The target is a bacterial Bro-N domain-containing protein, possibly a single domain of it, and the binder is a nanobody.

Target sequence: MDTHLAVFEGKQIRKLMHHGEWWFSVTDICTVLTESPDGGAYWRKLKQRLLEEGSQVVTFCHGLKLEASDGKKYETDCANTEGVFRIIQSIP

Starting design: EVQLVESGGGLVQAGGSLRLFCAASGFTVSKYLMAWLRQAPGKRREWVALIFSEDFILYADSVKDRFTISRDNAKNTVSLQMNSLKPEDTAIYFCARIGRKEGTLWGQGTQVTVSS

Co-folded model of the target and the binder:
Amino acid sequence: MDTHLAVFEGKQIRKLMHHGEWWFSVTDICTVLTESPDGGAYWRKLKQRLLEEGSQVVTFCHGLKLEASDGKKYETDCANTEGVFRIIQSIP
Amino acid sequence: EVQLVESGGGLVQAGGSLRLFCAASGFTVSKYLMAWLRQAPGKRREWVALIFSEDFILYADSVKDRFTISRDNAKNTVSLQMNSLKPEDTAIYFCARIGRKEGTLWGQGTQVTVSS
């Protein structure tokens, strides 16, 4: 599965086609939406809060292998379109 | 004085088309995530379309291939072209600016009614 890029305000959001639909890196989405210097750290905190609250949002996230800046693929939480909508709704 | 104003709603027969417009004032639409949502009677407000950039647009499955979101930076507007309309598309349609820290800015909404 090849990692593809979408661009917003000069920032990159990694995506891949998986089972007939696009899946997007949640940490990249968080970086873009919150302007956090560390979208991974932001997502880890948000994910923990959502799980503690019993939110169904995390069920729309799946670990998929995406290419990182070093050229290697790492398992990364990804969301499809519905998952992206739900995550955006969960950011305060 | 930052606001969104929707227009273009109305009554249309099933199978018809309608184009909604969202005019922004007090800010530049190209600098924000812009969205259309809708709310049918007795239902929760639901996502319709989200535009990050011209290369990065998301649609709800229920409207995919029928609706097209677009942005006109010169006019500072966001539009929603709605084709092959169904009675199930009947709702109040809202334009939204998805805020980072400042929260989401909503328009007042425009009614779309699709008759059979």

Numbering is sequential along each chain, not by an antibody scheme, and mutations always refer to the binder. All structures and binding effects here are computed rather than measured.

The nanobody's CDR2 lies across a largely hydrophobic surface. Its F56 meets target A6, I13, F24 and I29, while its L58 rests against target F24, T81, V84 and F85. Framework W47 covers target F85, I88 and Q89. In CDR3, R100 forms salt bridges with target E9 and E35.

## Design 1

What does L33Y/L58F, in CDR1 and CDR2, do to the starting design?

Prediction: It binds far worse. Binder L33 originally meets target F8 and L33, and binder L58 sits by target F24 and F85. Aromatic rings may be too bulky for these sites, but the variant cannot be placed reliably.

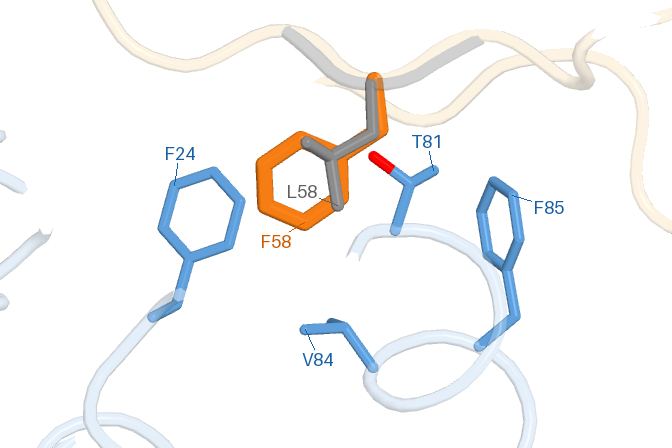
L58F overlaid on the earlier pose near target F24, T81, V84 and F85, with the old side chain gray, the new one orange and target residues blue. In every panel, a dashed line is a polar contact in that particular model; the discussion ignores those that don't recur across predictions.

## Design 2

How does the CDR2 combination E54N/D55G/F56L fare?

Prediction: The modelled interface deteriorates, leaving the pose uncertain. Neither acidic residue had a stable contact, whereas binder F56 lay against target I13, F24 and their neighbors, so losing its ring is a plausible cause.

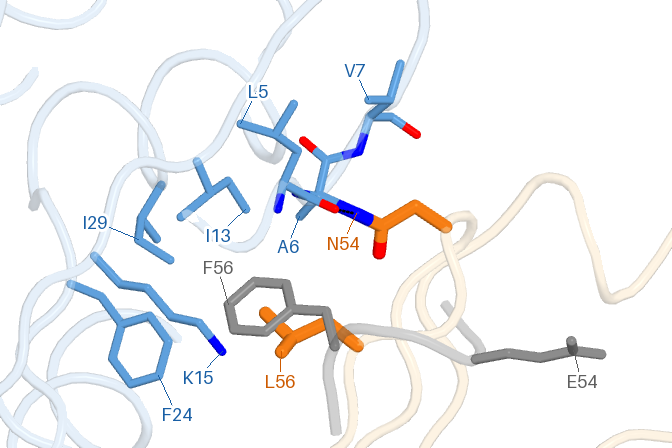
F56L and E54N near target A6, I13, F24 and I29.

## Design 3

What follows from K31R/E54N, in CDR1 and CDR2?

Prediction: A weaker binder is expected, with no dependable pose. Binder K31 only grazed target E9 and binder E54 had no lasting partner, so the old contacts do not explain the decline.

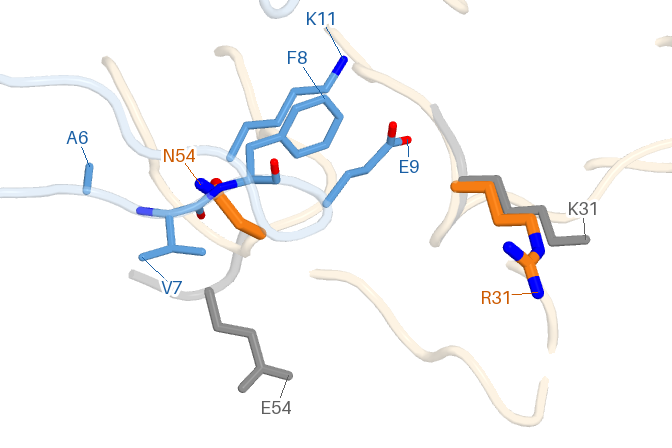
E54N and K31R overlaid on the earlier pose near target F8, E9 and K11.

## Design 4

What is the effect of L33Y/L58D/Y59F, in CDR1 and CDR2?

Prediction: It is strongly deleterious, and the pose is unresolved. Aspartate at binder 58 would bring charge against target F24, V84 and F85, a likely penalty, though L33Y may again contribute. Binder Y59 had only marginal contact.

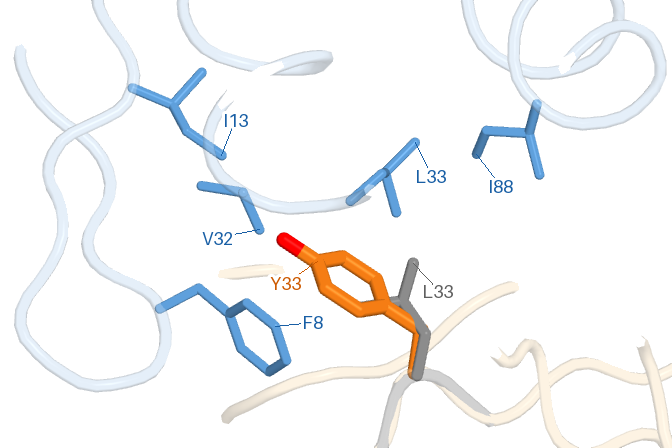
L33Y overlaid on the earlier pose near target F8, L33 and I88.

## Design 5

How does E54N/G99H/R100L, in CDR2 and CDR3, compare with the start?

Prediction: It is expected to be a much stronger binder and becomes the best design so far. The pose shifts. Binder L100 gives up arginine's salt bridges and nestles among target L33, T34, Y42 and I91, a largely nonpolar patch that seems to suit leucine.

Binder N54 now meets target G10 and V32 and hydrogen-bonds to the backbone of target K11, while binder W47 gains a hydrogen bond to target Q89. Binder H99 finds no stable partner. No mutation can be credited alone, and all three carry forward.

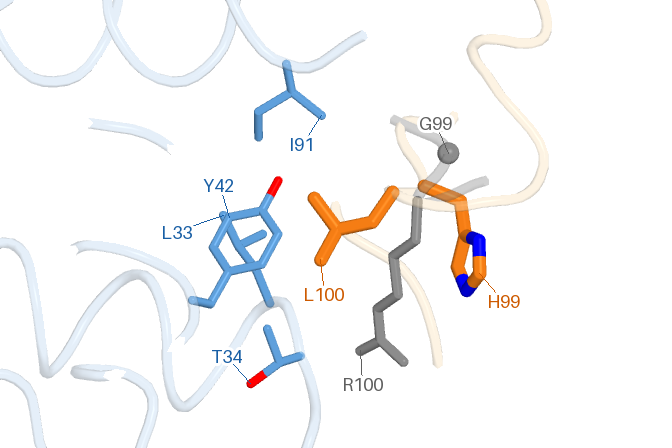
R100L and G99H near target L33, T34, Y42 and I91, with the old binder overlaid on the new pose.

## Design 6

What does K31R/F56L/T104I, one mutation per CDR, do to the best design so far?

Prediction: Binding is far worse. Binder L56 still reaches target I13 and F24, and positions 31 and 104 remain peripheral. However, binder W47 loses its hydrogen bond to target Q89 and binder L58 leaves target T81, suggesting a looser fit.

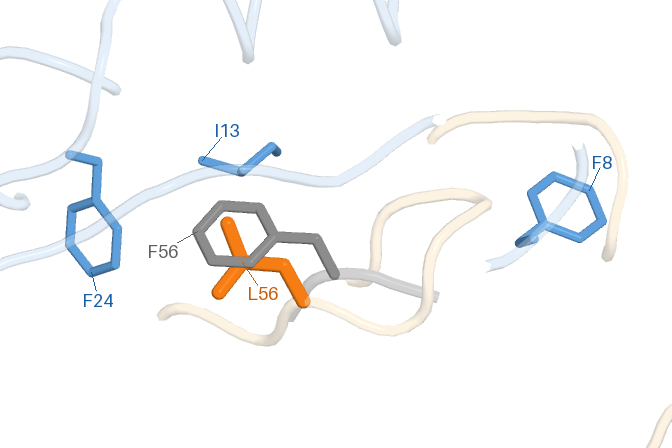
F56L near target F8, I13 and F24.

## Design 7

How does F56L/I98V/L100R, in CDR2 and CDR3, fare?

Prediction: The modelled interface deteriorates sharply, and no reliable pose emerges. The mutations shrink the binder side chains facing target I13, F24 and I88 and return charge to the patch around target I91. Any of these could be costly.

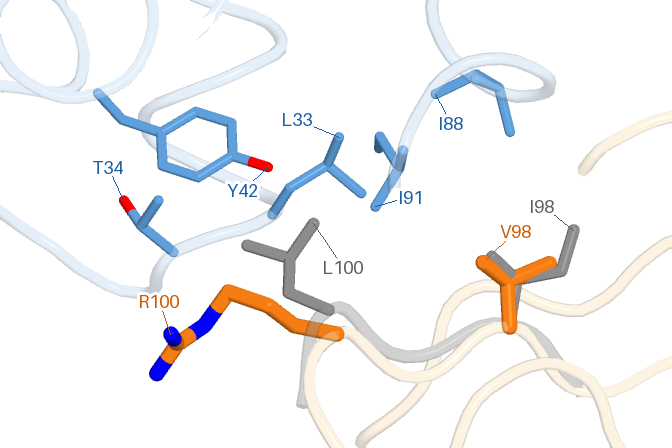
L100R and I98V overlaid on the earlier pose near target L33, Y42, I88 and I91.

## Design 8

What happens with N54D/I98L/L100G, in the same loops?

Prediction: A much weaker binder is expected, its placement unclear. Glycine removes the binder side chain that lay against target Y42 and I91. Aspartate lacks the hydrogen-bond donor that binder N54 may offer the target K11 backbone, and I98L reshapes the residue facing target I88.

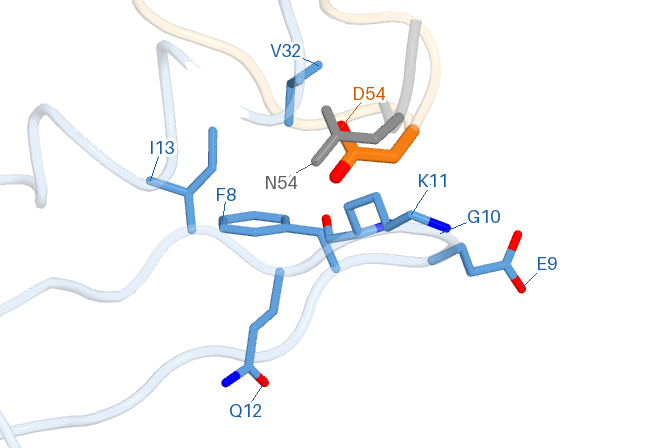
N54D overlaid on the earlier pose near target G10, K11 and V32.

## Design 9

What does D55G/F56L do within CDR2?

Prediction: It is deleterious. Glycine removes a like-charge pairing between binder D55 and target E9, and binder L56 contacts target A6, I13 and F24. Yet, as in design 6, the hydrogen bond to target Q89 and the contact with target T81 disappear, perhaps outweighing that relief.

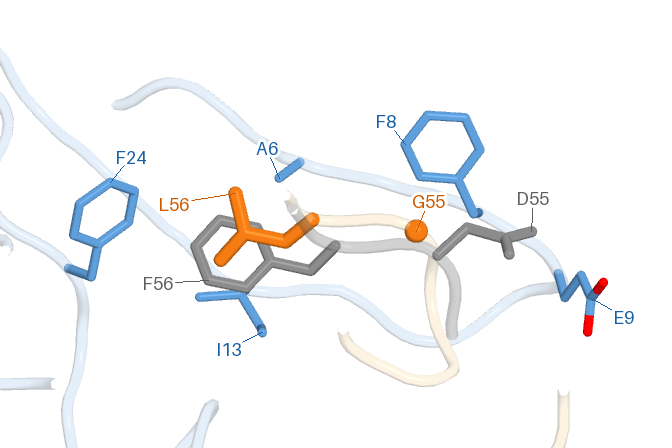
F56L and D55G near target A6, E9, I13 and F24.

## Design 10

How does N54E/F56L/L100R, in CDR2 and CDR3, compare?

Prediction: It binds worse. In a shifted pose, binder E54 loses the hydrogen bond to target K11, and binder R100 keeps target T34 and I91 but not L33 or Y42. Binder L56 still meets target I13 and F24, so the reversions offer the more visible explanation.

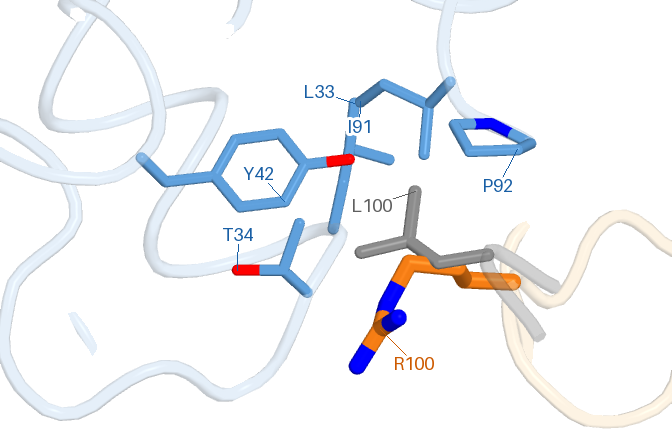
L100R near target L33, T34, Y42 and I91.

## Design 11

What is the effect of Y59F/L100R, in those two loops?

Prediction: The modelled interface deteriorates greatly, with the pose in doubt. Binder Y59 only brushed target T81 and F85, making the loss of the well-embedded L100 the likelier cause.

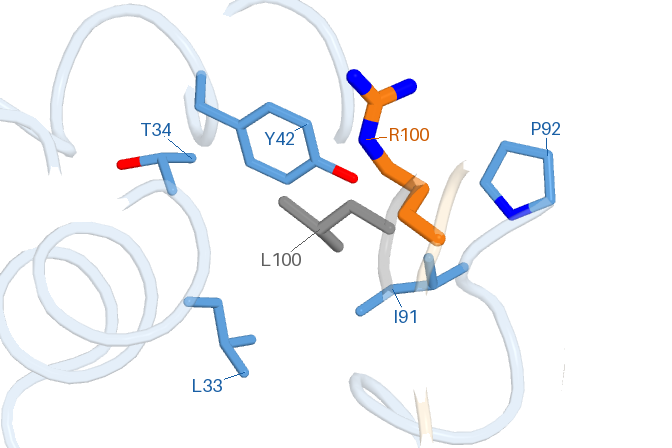
L100R overlaid on the earlier pose near target L33, T34, Y42 and I91.

## Design 12

What follows from N54E/D55S/L100R, again in CDR2 and CDR3?

Prediction: The combination is strongly deleterious. The pose shifts, and binder S55 hydrogen-bonds to the backbone of target V7. This apparently cannot compensate for binder E54 disengaging, R100 missing target L33 and Y42, and W47 leaving target I88.

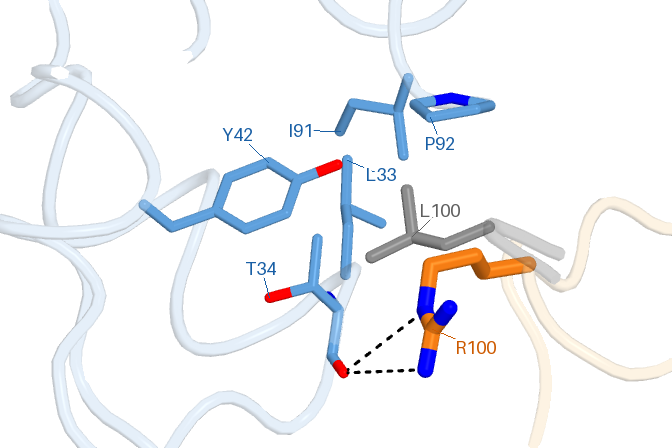
L100R near target L33, T34, Y42 and I91.

## Design 13

How does D55G/L58I, within CDR2, fare?

Prediction: The modelled interface improves, making this the best design so far, and both mutations carry forward. Glycine removes the negative charge near target E9. Binder I58 keeps target F24 and V84 while releasing T81 and F85, and framework A60 now meets target F85. Charge relief and a better-fitting branched side chain may both help. Unlike design 9, this one retains binder F56.

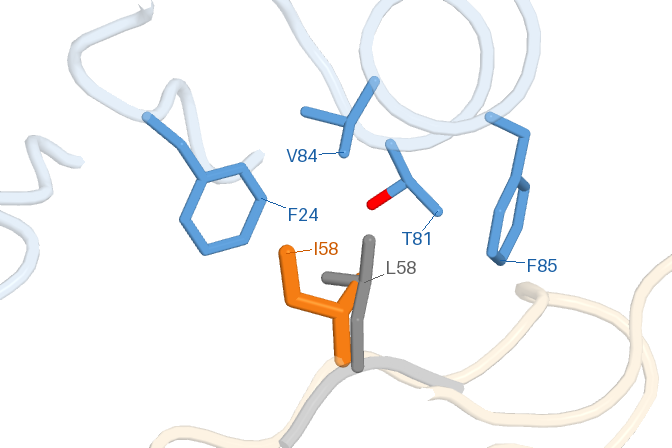
L58I near target F24, T81, V84 and F85.

## Design 14

What does L33A/I98V/T104I, in CDR1 and CDR3, do?

Prediction: A weaker binder is expected. Binder L33 and I98 both rested on target I88, and L33 also on target L33, but their smaller replacements hardly reach. New contacts, including binder I104 against target I91, apparently fail to make up the difference.

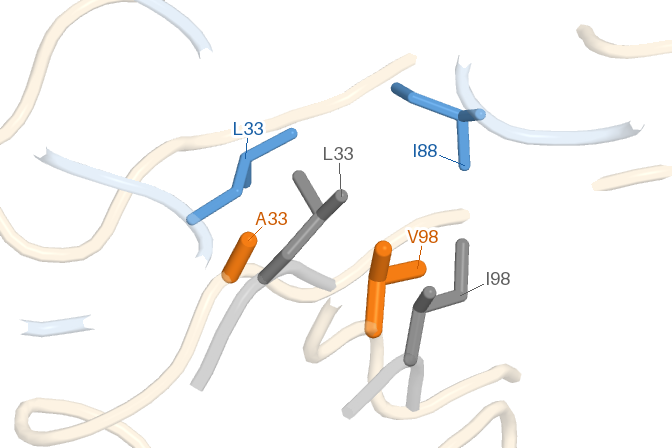
L33A and I98V near target L33 and I88.

## Design 15

What is the effect of L50D/F56D in CDR2?

Prediction: It binds far worse, in a different pose. Binder L50 covered target F85, and binder F56 covered target I13 and F24. Neither aspartate holds a stable contact, consistent with the cost of burying charge against hydrophobic residues.

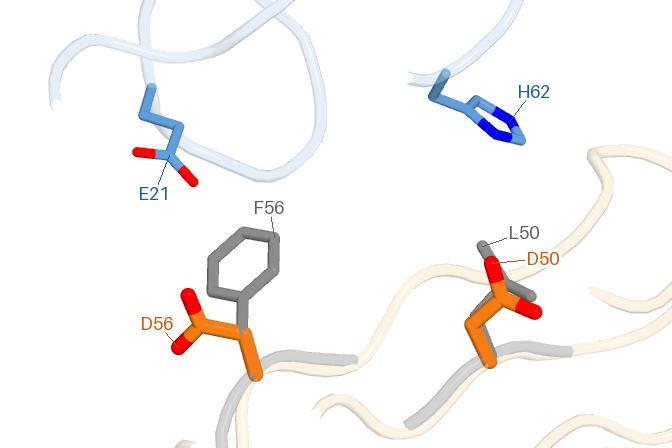
F56D and L50D with target E21 and H62, the old binder overlaid on the new pose.

## Design 16

How does T28P/F56L/T104I, one mutation per CDR, compare?

Prediction: It is expected to be a much weaker binder. Binder L56 keeps target I13 and F24, and positions 28 and 104 stay unengaged, so the contacts do not explain the drop. Every design carrying F56L fares worse, although that mutation never appears alone.

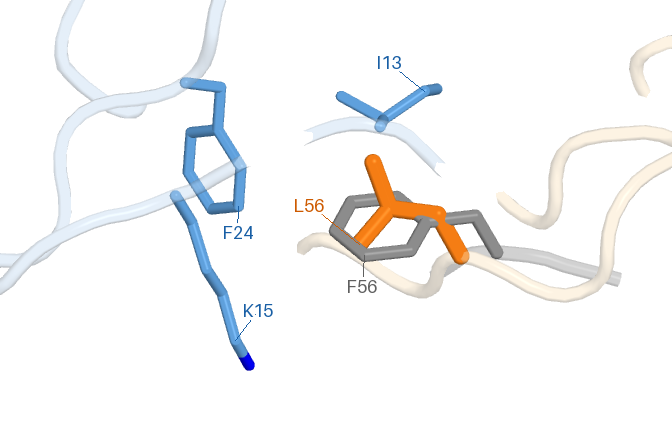
F56L near target I13, K15 and F24.

## What this target wants

The best design overall is design 13, carrying E54N/D55G/L58I/G99H/R100L. It is predicted to bind far better than the start, with a confidently modelled interface.

Final sequence: EVQLVESGGGLVQAGGSLRLFCAASGFTVSKYLMAWLRQAPGKRREWVALIFSNGFIIYADSVKDRFTISRDNAKNTVSLQMNSLKPEDTAIYFCARIHLKEGTLWGQGTQVTVSS

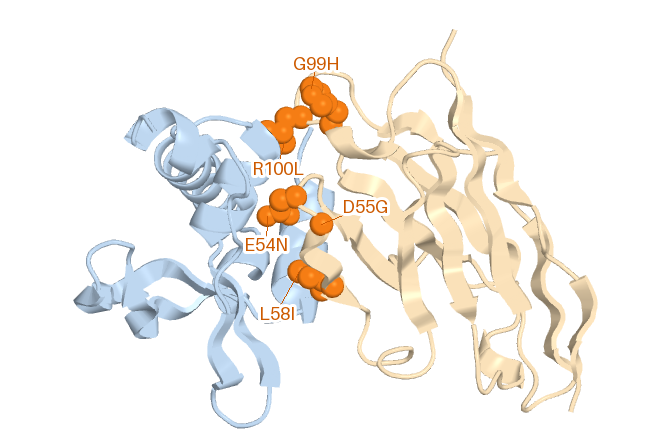
The whole final complex, with the target pale blue, the binder pale orange and side chains that differ from the start as orange spheres.

The predictions favor a broad hydrophobic interface. On the binder, that means leucine at 100 against target L33, T34, Y42 and I91, and phenylalanine at 56 against target I13 and F24. Aliphatic residues at 33, 50, 58 and 98 cover target L33, F24, V84, F85 and I88, supported by binder W47 and F52, which are never varied. On the polar side, the favored design has asparagine at binder 54, hydrogen-bonded to the target K11 backbone, and uncharged glycine at 55.

The predictions disfavor acidic residues at binder 50, 54, 56 and 58, arginine or glycine at 100, aromatic rings at 33 and 58, and smaller side chains at 33, 56 and 98. Because every design combines mutations, these single-position preferences remain inferences.